# Designing an antibody against a DUF4325 protein

The target is a DUF4325 domain-containing protein from Methanosarcinaceae.

Target sequence: MNMLEAERINIKDKLSAHLSLRDSANQFFDELKQTNDAGNITIDFKDVQSISRSFAQQFLYRLENSDKEYTCINKPRKVEMMFKTVKNKGDKPVVVNSDESSVVNLSSALH

Starting antibody Fv: VH: QVQLQESGAELVRPGASVKLSCKASGYTFTGFHMNWVKQRPGQGLEWIGNIYPRYDDTNYNQKFKDKATLTVDKSSNTAYIQLSSPTSEDSAVYYCTRESNPNSYWGQGTTLTVSA VL: DIQLTQSPALMSASPGEKVTMTCSASSSVRDVYWYQQKPRSSPKPWIYLTNYLVSGVPARFSGSGSGTSYSLTISSMEAEDAATYYCQQINSLPSTFGGGTKLELK

Predicted complex (target, then binder):
Amino acid sequence: MNMLEAERINIKDKLSAHLSLRDSANQFFDELKQTNDAGNITIDFKDVQSISRSFAQQFLYRLENSDKEYTCINKPRKVEMMFKTVKNKGDKPVVVNSDESSVVNLSSALH
Amino acid sequence: QVQLQESGAELVRPGASVKLSCKASGYTFTGFHMNWVKQRPGQGLEWIGNIYPRYDDTNYNQKFKDKATLTVDKSSNTAYIQLSSPTSEDSAVYYCTRESNPNSYWGQGTTLTVSA
Amino acid sequence: DIQLTQSPALMSASPGEKVTMTCSASSSVRDVYWYQQKPRSSPKPWIYLTNYLVSGVPARFSGSGSGTSYSLTISSMEAEDAATYYCQQINSLPSTFGGGTKLELK
């Protein structure tokens, strides 16, 4: 069997167009581990219509903690924005008013 | 992080079999194809073939089927290419590459010179 | 075998110019992969899955295409972009590379 290109898996076909449950994210990766021994997989988000924060959090956690290498493609805007939001752990806006604009340097020191 | 470390430059006489190596680290060696690519001086890239270390499955470009033999040593995470009966046409840089998404990883290349 | 034909073989561009080079396949492929190579260096992965930039590749680069017709575009040429660019398909065995497009700074 020739596997020159990474296997491409449509997540809608494996789960749903509506990615809502943390347990569904776990099921997806558990099934991949049992059925696929390749080191790399391409996950295709074509036709996904919604994604919850809890699904996205668990999905990215499983990606980061897998011994496989994953590439996610065709992410609809809402999926891309949700993944970006979940990944941005340390980027919080700093609230500075005009009387304290010089405090920007003090804000970095106050962290 | 993924690294592919290739063996050093080789100078051989025509007909003297040669074996080049590629030591992999930073990933699960058995889960990815290891590919070999040839580049002659001033020329483009040619895919020689690949091997899937878990099963020792090989695929060869027909052009190289009688020239190259691909093997692995799973205990040392090392891939090999053996070139039989080298001629001046085999003088080239030989790269090992691991294909992946988002990108492939390439060794630094091994220069083989077949002197007349 | 799927033959990839890159055009042009050689081109030059001044800083700031838009650059477009093409990769044509003899039969349909799912995706192409692009590599940048400078003299005495190994090829560097540049664009994967047709239009995704490898980490660290400048945003001025883009890839596009489908079927038998693919392209790499530089929105605004920089001196460091002078190199030879190769496309590759891995959809069908044997994997094949295009002949390359050498891009020179004018």
């Amino acid at each position: 069997m020739n596997m020159l290109e990474a296997e491409r898996i449509n997540i809608k076909d494996k789960l749903s167009a509506h990615l809502s449950l943390r347990d569904s994210a776990n099921q997806f990766f558990d099934e991949l581990k049992q059925t696929n021994d390749a080191g790399n997989i391409t996950i295709d988000f074509k036709d996904v219509q919604s994604i919850s924060r809890s699904f996205a959090q668990q999905f990215l956690y499983r990606l980061e903690n897998s011994d496989k290498e994953y590439t996610c493609i065709n992410k609809p805007r809402k999926v891309e924005m949700m993944f970006k939001t979940v990944k941005n752990k340390g980027d919080k806006p700093v609230v500075v008013n005009s009387d304290e604009s010089s405090v920007v340097n003090l804000s970095s020191a106050l962290h | 992080q993924v690294q592919l470390q290739e063996s050093g430059a080789e100078l051989v006489r025509p007909g003297a079999s040669v074996k080049l190596s590629c030591k992999a680290s930073g990933y699960t060696f058995t889960g990815f194809h290891m590919n070999w690519v040839k580049q002659r001086p001033g020329q483009g890239l040619e895919w020689i073939g690949n091997i899937y270390p878990r099963y020792d499955d090989t695929n060869y470009n027909q052009k190289f089927k009688d020239k190259a033999t691909l093997t692995v040593d799973k205990s040392s995470n090392t891939a090999y290419i053996q070139l039989s009966s080298p001629t001046s046409e085999d003088s080239a840089v030989y790269y090992c590459t691991r294909e992946s998404n988002p990108n492939s990883y390439w060794g630094q290349g091994t220069t083989l010179t077949v002197s007349a | 075998d799927i033959q990839l034909t890159q055009s042009p073989a050689l081109m030059s561009a001044s800083p700031g110019e838009k650059v477009t080079m093409t990769c044509s396949a003899s039969s349909s492929v799912r995706d192409v992969y692009w590599y940048q190579q400078k003299p005495r260096s190994s090829p560097k992965p540049w664009i994967y899955l047709t239009n995704y930039l490898v980490s660290g590749v400048p945003a001025r680069f883009s890839g596009s295409g489908s079927g038998t017709s693919y392209s790499l575009t530089i929105s605004s040429m920089e001196a460091e972009d002078a190199a030879t660019y190769y496309c590759q398909q891995i959809n069908s065995l044997p994997s094949t590379f295009g002949g390359g497009t050498k891009l020179e700074l004018k």

All structures and binding effects here are computed predictions that only experiments could confirm.

## The D37 loop and the R8 edge

Problem: With each chain numbered sequentially (H: heavy, L: light, target unprefixed), what follows from Y to R at position H:55, N to S at H:59 and R to K at L:30?

Solution: Predicted stability hardly changes, so the starting design remains the baseline. H:R55 replaces a hydrogen bond to D37 with a salt bridge, while H:R54 loses its own bridge and H:Y52 gains a hydrogen bond there. The shorter H:S59 lets go of N2, and L:K30 leaves the like-charged R8 to graze E5. Gains and losses may cancel.

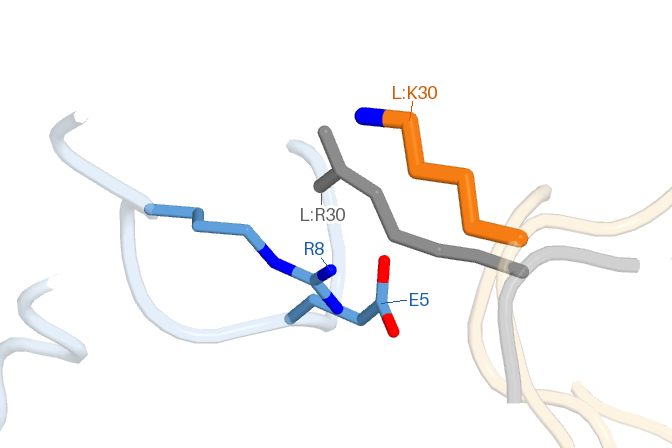
R to K at position L:30 is shown near E5 and R8, with the old side chain gray, the new one orange and target residues blue. Dashes in these pictures mark polar contacts in a single prediction; the discussion ignores those that don't recur across predictions.

Problem: What about Y to I at position H:55, S to E at H:100 and R to L at L:30?

Solution: This mutant is predicted to destabilize the complex greatly, and it cannot be placed reliably. Isoleucine cannot make the H:Y55 hydrogen bond to D37, and H:E100 would put an acid near E69. Either might outweigh relieving the repulsion between L:R30 and R8.

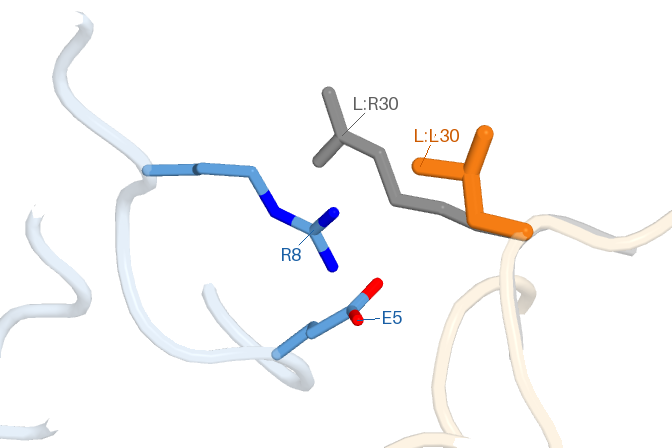
R to L at position L:30 is laid onto the baseline pose near E5 and R8.

## The strands around N40 and T71

Problem: How do S to T at position H:100 and Y to S at L:48 fare?

Solution: The pair is predicted to destabilize the complex. In the baseline, H:S100 in CDR-H3 brushes N40 and E69, and framework residue L:Y48 brushes T71. These faint contacts do not explain the loss, and the mutant's pose is uncertain.

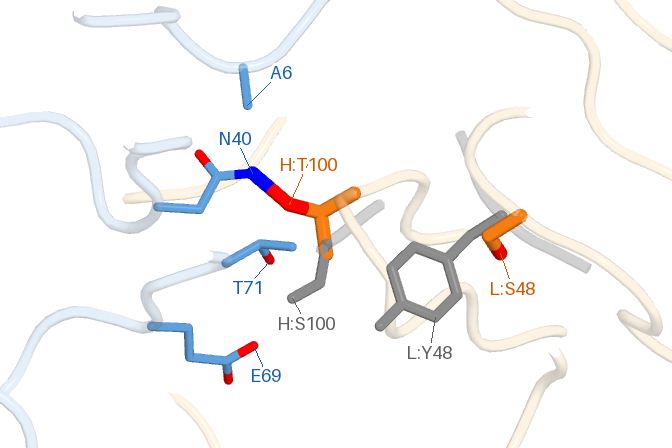
S to T at position H:100 and Y to S at L:48 appear with A6, N40, E69 and T71.

Problem: What happens with F to I at position H:32 and Y to G at L:52?

Solution: Strong destabilization is predicted, with no dependable pose. The H:F32 ring in CDR-H1 lies against G39, N40 and E69, while L:Y52 in CDR-L2 covers I73 and hydrogen-bonds to the N74 backbone. Losing either broad aromatic surface could be responsible.

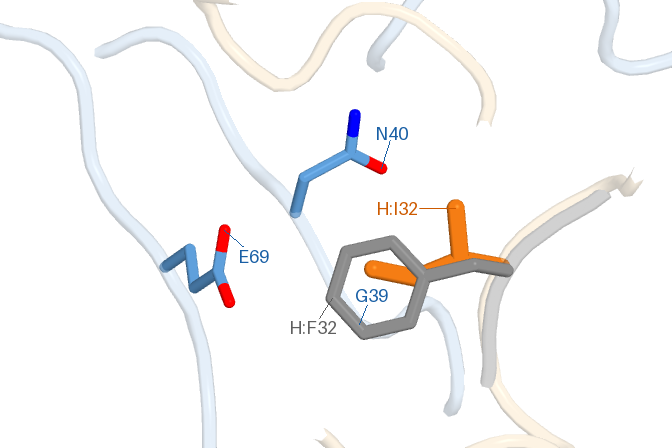
F to I at position H:32 is overlaid on the baseline pose beside G39, N40 and E69.

Problem: What does P to S at position H:102 do?

Solution: It is predicted to leave stability about the same. The CDR-H3 proline only skims T71, whereas serine hydrogen-bonds to it. That bond may merely repay the cost of shedding water or loosening the loop, and proline stays.

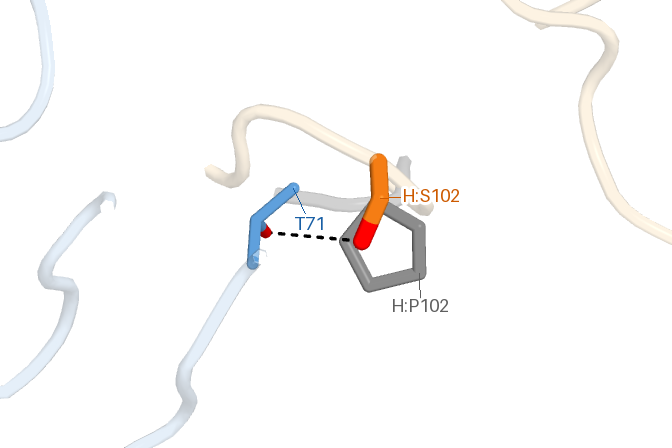
P to S at position H:102 is shown beside T71.

## The rim and the N-terminal segment

Problem: What is the effect of Y to N at position H:105 with Y to K at L:33?

Solution: The computed effect is neutral, and neither mutation is kept. Position H:105 has no lasting target contact either way, and L:33 gives up a light touch on E5. New contacts appear elsewhere (H:N50 with the M3 backbone, H:N101 with N40, L:L49 with I73) without net benefit.

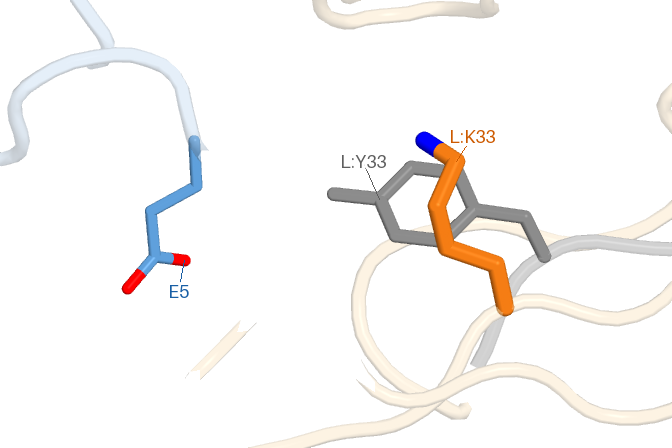
Y to K at position L:33 appears with E5.

Problem: How does the complex respond to Y to N at position H:27 and D to V at H:57?

Solution: Its predicted stability holds steady, so the baseline stands. Position H:27 trades a glancing contact with E69 for one with D67, and neither residue at H:57 engages the target consistently. Both sites seem peripheral.

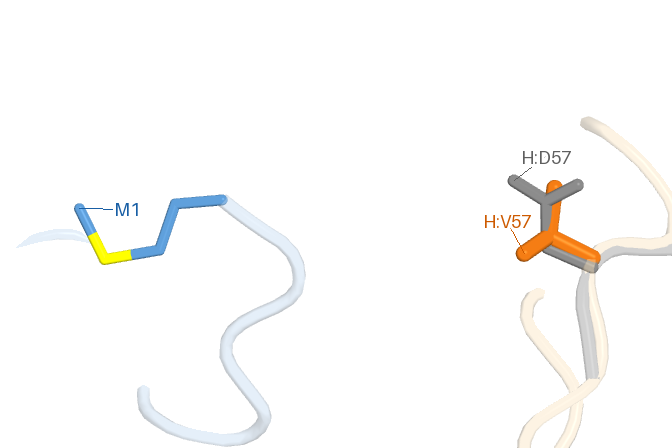
D to V at position H:57 is drawn with the target's M1.

Problem: What comes of Y to V at position H:52, Y to R at L:33 and L to R at L:93?

Solution: Together they are predicted to destabilize the complex severely, leaving its geometry unresolved. Valine cannot reproduce the H:Y52 hydrogen bond to the D37 backbone. Arginine at L:93 would bring charge against the hydrophobic L4, and L:R33 adds another charge near E5. The individual costs cannot be separated.

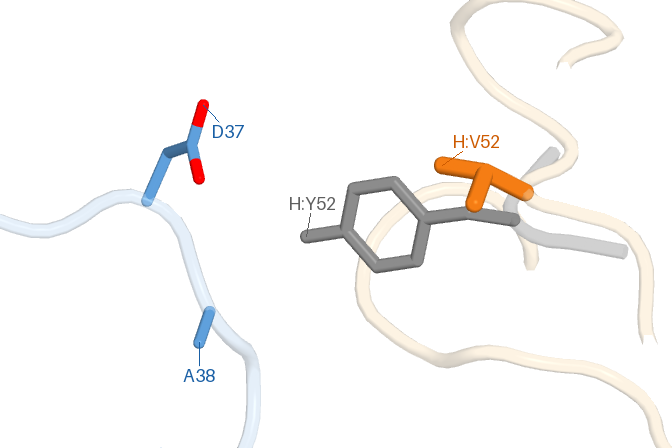
Y to V at position H:52 is laid onto the baseline pose near D37 and A38.

Problem: In CDR-L3, what follows from I to L at position L:90, N to G at L:91 and L to I at L:93?

Solution: This mutant is predicted to stabilize the complex and becomes the baseline. L:L90 still rests against L4 and E5, L:G91 still grazes E5, and L:I93 touches L4 more lightly than leucine does. Nearby, L:Y33 now settles against E5. The loop may fit better while staying nonpolar, but no single mutation can be credited.

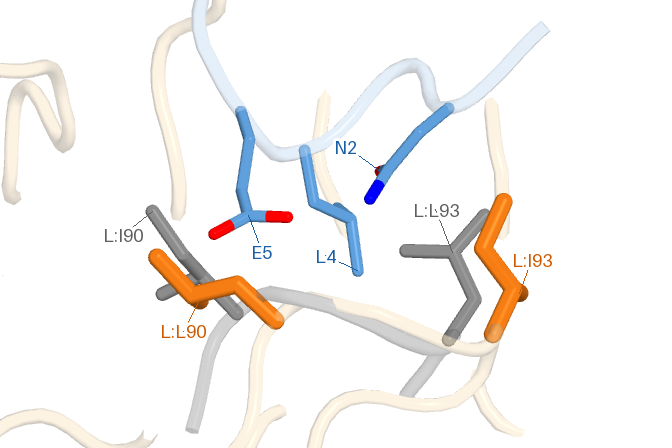
I to L at position L:90 and L to I at L:93 are shown with N2, L4 and E5.

Problem: What does L to M at position L:90 change?

Solution: Little change in stability is predicted, and leucine is retained. Methionine meets the same L4 and E5, suggesting that this site accepts more than one medium-sized hydrophobic shape.

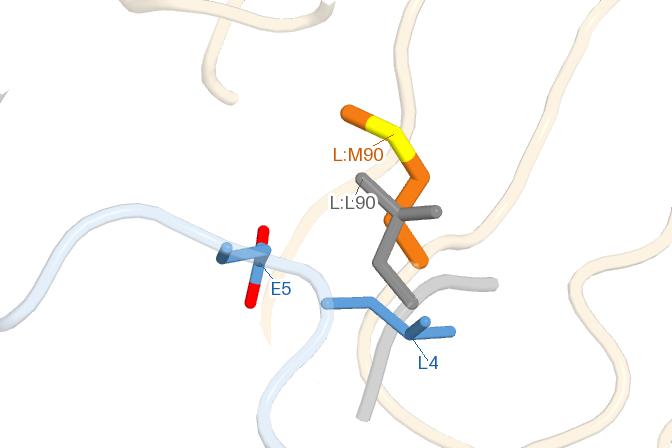
L to M at position L:90 appears beside L4 and E5.

## From D37 across to I73

Problem: How does Y to Q at position H:55 fare?

Solution: The complex is predicted to be about as stable as before, so tyrosine stays. This CDR-H2 residue lies against D37 and hydrogen-bonds to it, whereas glutamine scarcely reaches it. The contact therefore appears dispensable.

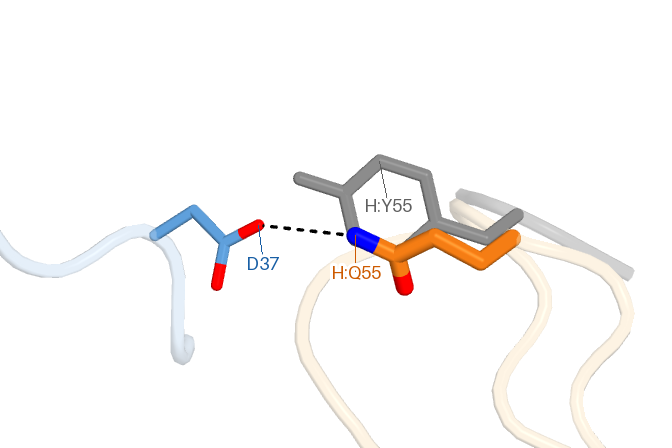
Y to Q at position H:55 is shown with D37.

Problem: What results from F to Y at position H:32, Y to R at H:52 and Y to F at L:52?

Solution: A large destabilization is predicted, and no trustworthy pose emerges. H:Y32 adds a hydroxyl where phenylalanine fits against G39, N40 and E69. H:R52 replaces a tyrosine bonded to both the backbone and side chain of D37, and L:F52 lacks the hydroxyl for bonding to the N74 backbone. Any of these could matter, even those that keep a ring.

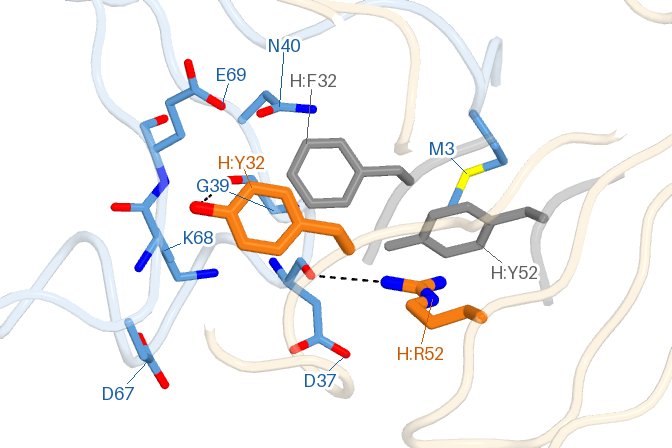
F to Y at position H:32 and Y to R at H:52 appear among target residues including D37, G39, N40 and E69.

Problem: What about R to N at position H:98 with Y to T at L:52?

Solution: These mutations are predicted to destabilize the complex sharply, with no reliable placement. Neutral asparagine cannot form the H:R98 salt bridge to E69, and threonine is probably too short to span I73 and N74. Either loss may be the cause.

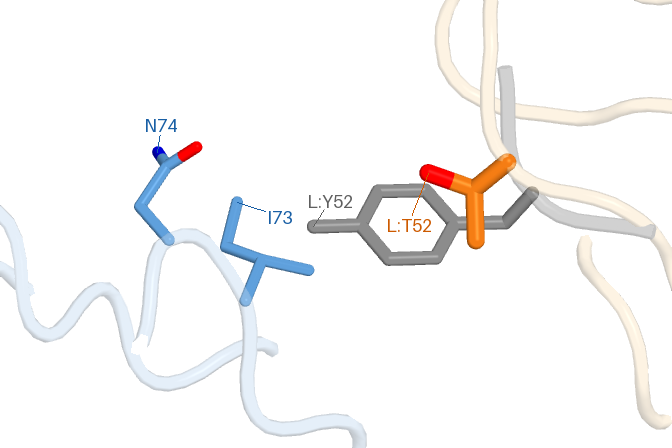
Y to T at position L:52 is overlaid on the baseline pose by I73 and N74.

## Around D67 and L4

Problem: What happens with G to I at position H:31 and N to T at H:50?

Solution: The pair is predicted to stabilize the complex, and both enter the baseline. H:I31 keeps glycine's backbone hydrogen bond to G39 and adds packing against G39 and D67, while H:T28 also meets D67. In CDR-H2, H:T50 sits against L4, which asparagine only brushes. The added packing plausibly outweighs losing the H:R54 hydrogen bond to the D37 backbone and the L:Y33 packing against E5.

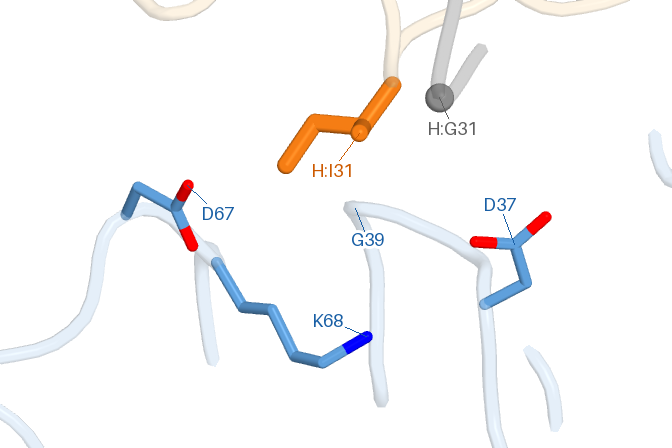
G to I at position H:31 is drawn with D37, G39, D67 and K68.

Problem: In CDR-H3, what does E to F at position H:99 do?

Solution: Phenylalanine is predicted to stabilize the complex and is carried forward. The glutamate residue's backbone hydrogen bond to N40 gives way to a faint contact with L4, which alone does not explain the gain. Elsewhere, H:S100 closes on N40, L:L49 meets I73, and L:Y52 shifts its bond from the backbone to the side chain of N74. Meanwhile L:R30 loses a salt bridge to E5, and L:L90 its packing with L4. Removing a charge near L4 may let the interface settle more favorably.

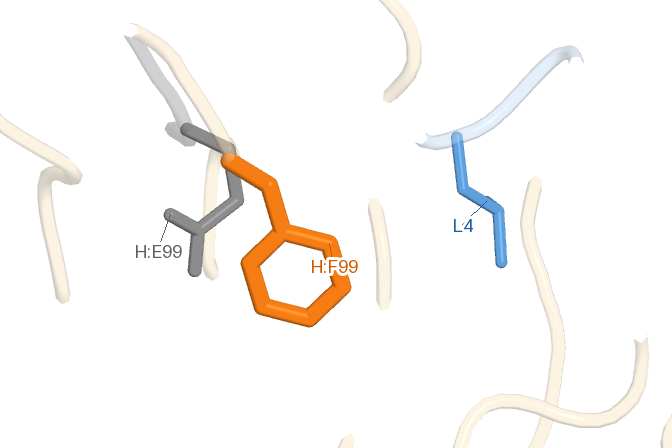
E to F at position H:99 is shown near L4.

Problem: What is the effect of G to E at position L:91?

Solution: It is predicted to destabilize the complex, so glycine stays. Both residues make a backbone hydrogen bond to N2, so that contact does not explain the difference. Crowding or repulsion from nearby E5 is a possible cause.

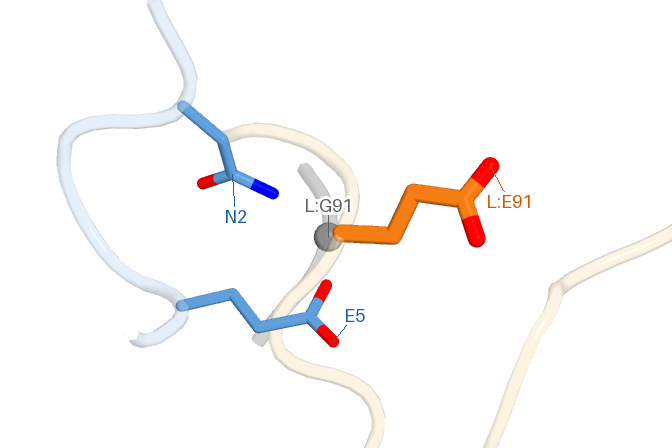
G to E at position L:91 appears with N2 and E5.

## The whole interface

The best design carries H:I31, H:T50, H:F99, L:L90, L:G91 and L:I93. It is predicted to form a far more stable complex than the starting antibody, with moderate confidence in the modelled interface.

Final sequence: VH: QVQLQESGAELVRPGASVKLSCKASGYTFTIFHMNWVKQRPGQGLEWIGTIYPRYDDTNYNQKFKDKATLTVDKSSNTAYIQLSSPTSEDSAVYYCTRFSNPNSYWGQGTTLTVSA VL: DIQLTQSPALMSASPGEKVTMTCSASSSVRDVYWYQQKPRSSPKPWIYLTNYLVSGVPARFSGSGSGTSYSLTISSMEAEDAATYYCQQLGSIPSTFGGGTKLELK

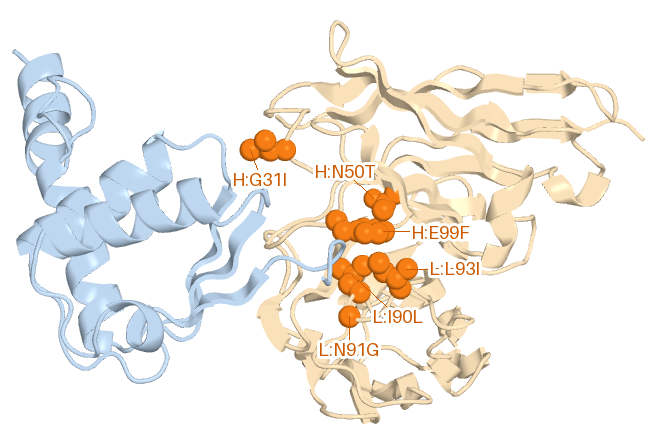
The final complex shows the target in pale blue, the binder in pale orange and side chains that differ from the start as orange spheres.

The predictions favor uncharged, largely hydrophobic surroundings for M3 and L4, supplied by H:W47, H:T50, H:F99 and L:I93, with H:H33 bonding to the M3 backbone. Beside them, they favor leucine or methionine at L:90 and glycine over glutamate at L:91. Across G39 and the strands, they favor an aliphatic H:31, phenylalanine at H:32, arginine at H:98 for E69, asparagine at H:101 for T42 and T71, and tyrosine at L:52 for I73 and N74. D37 is served by the hydrogen-bond donor H:Y52 and the positive H:R54, while H:55 is more tolerant.

The predictions also argue against replacing H:F32, H:Y52, H:R98 or L:Y52, and against an acid at H:100 or arginine at L:93, although each of these cautions rests on combined mutations.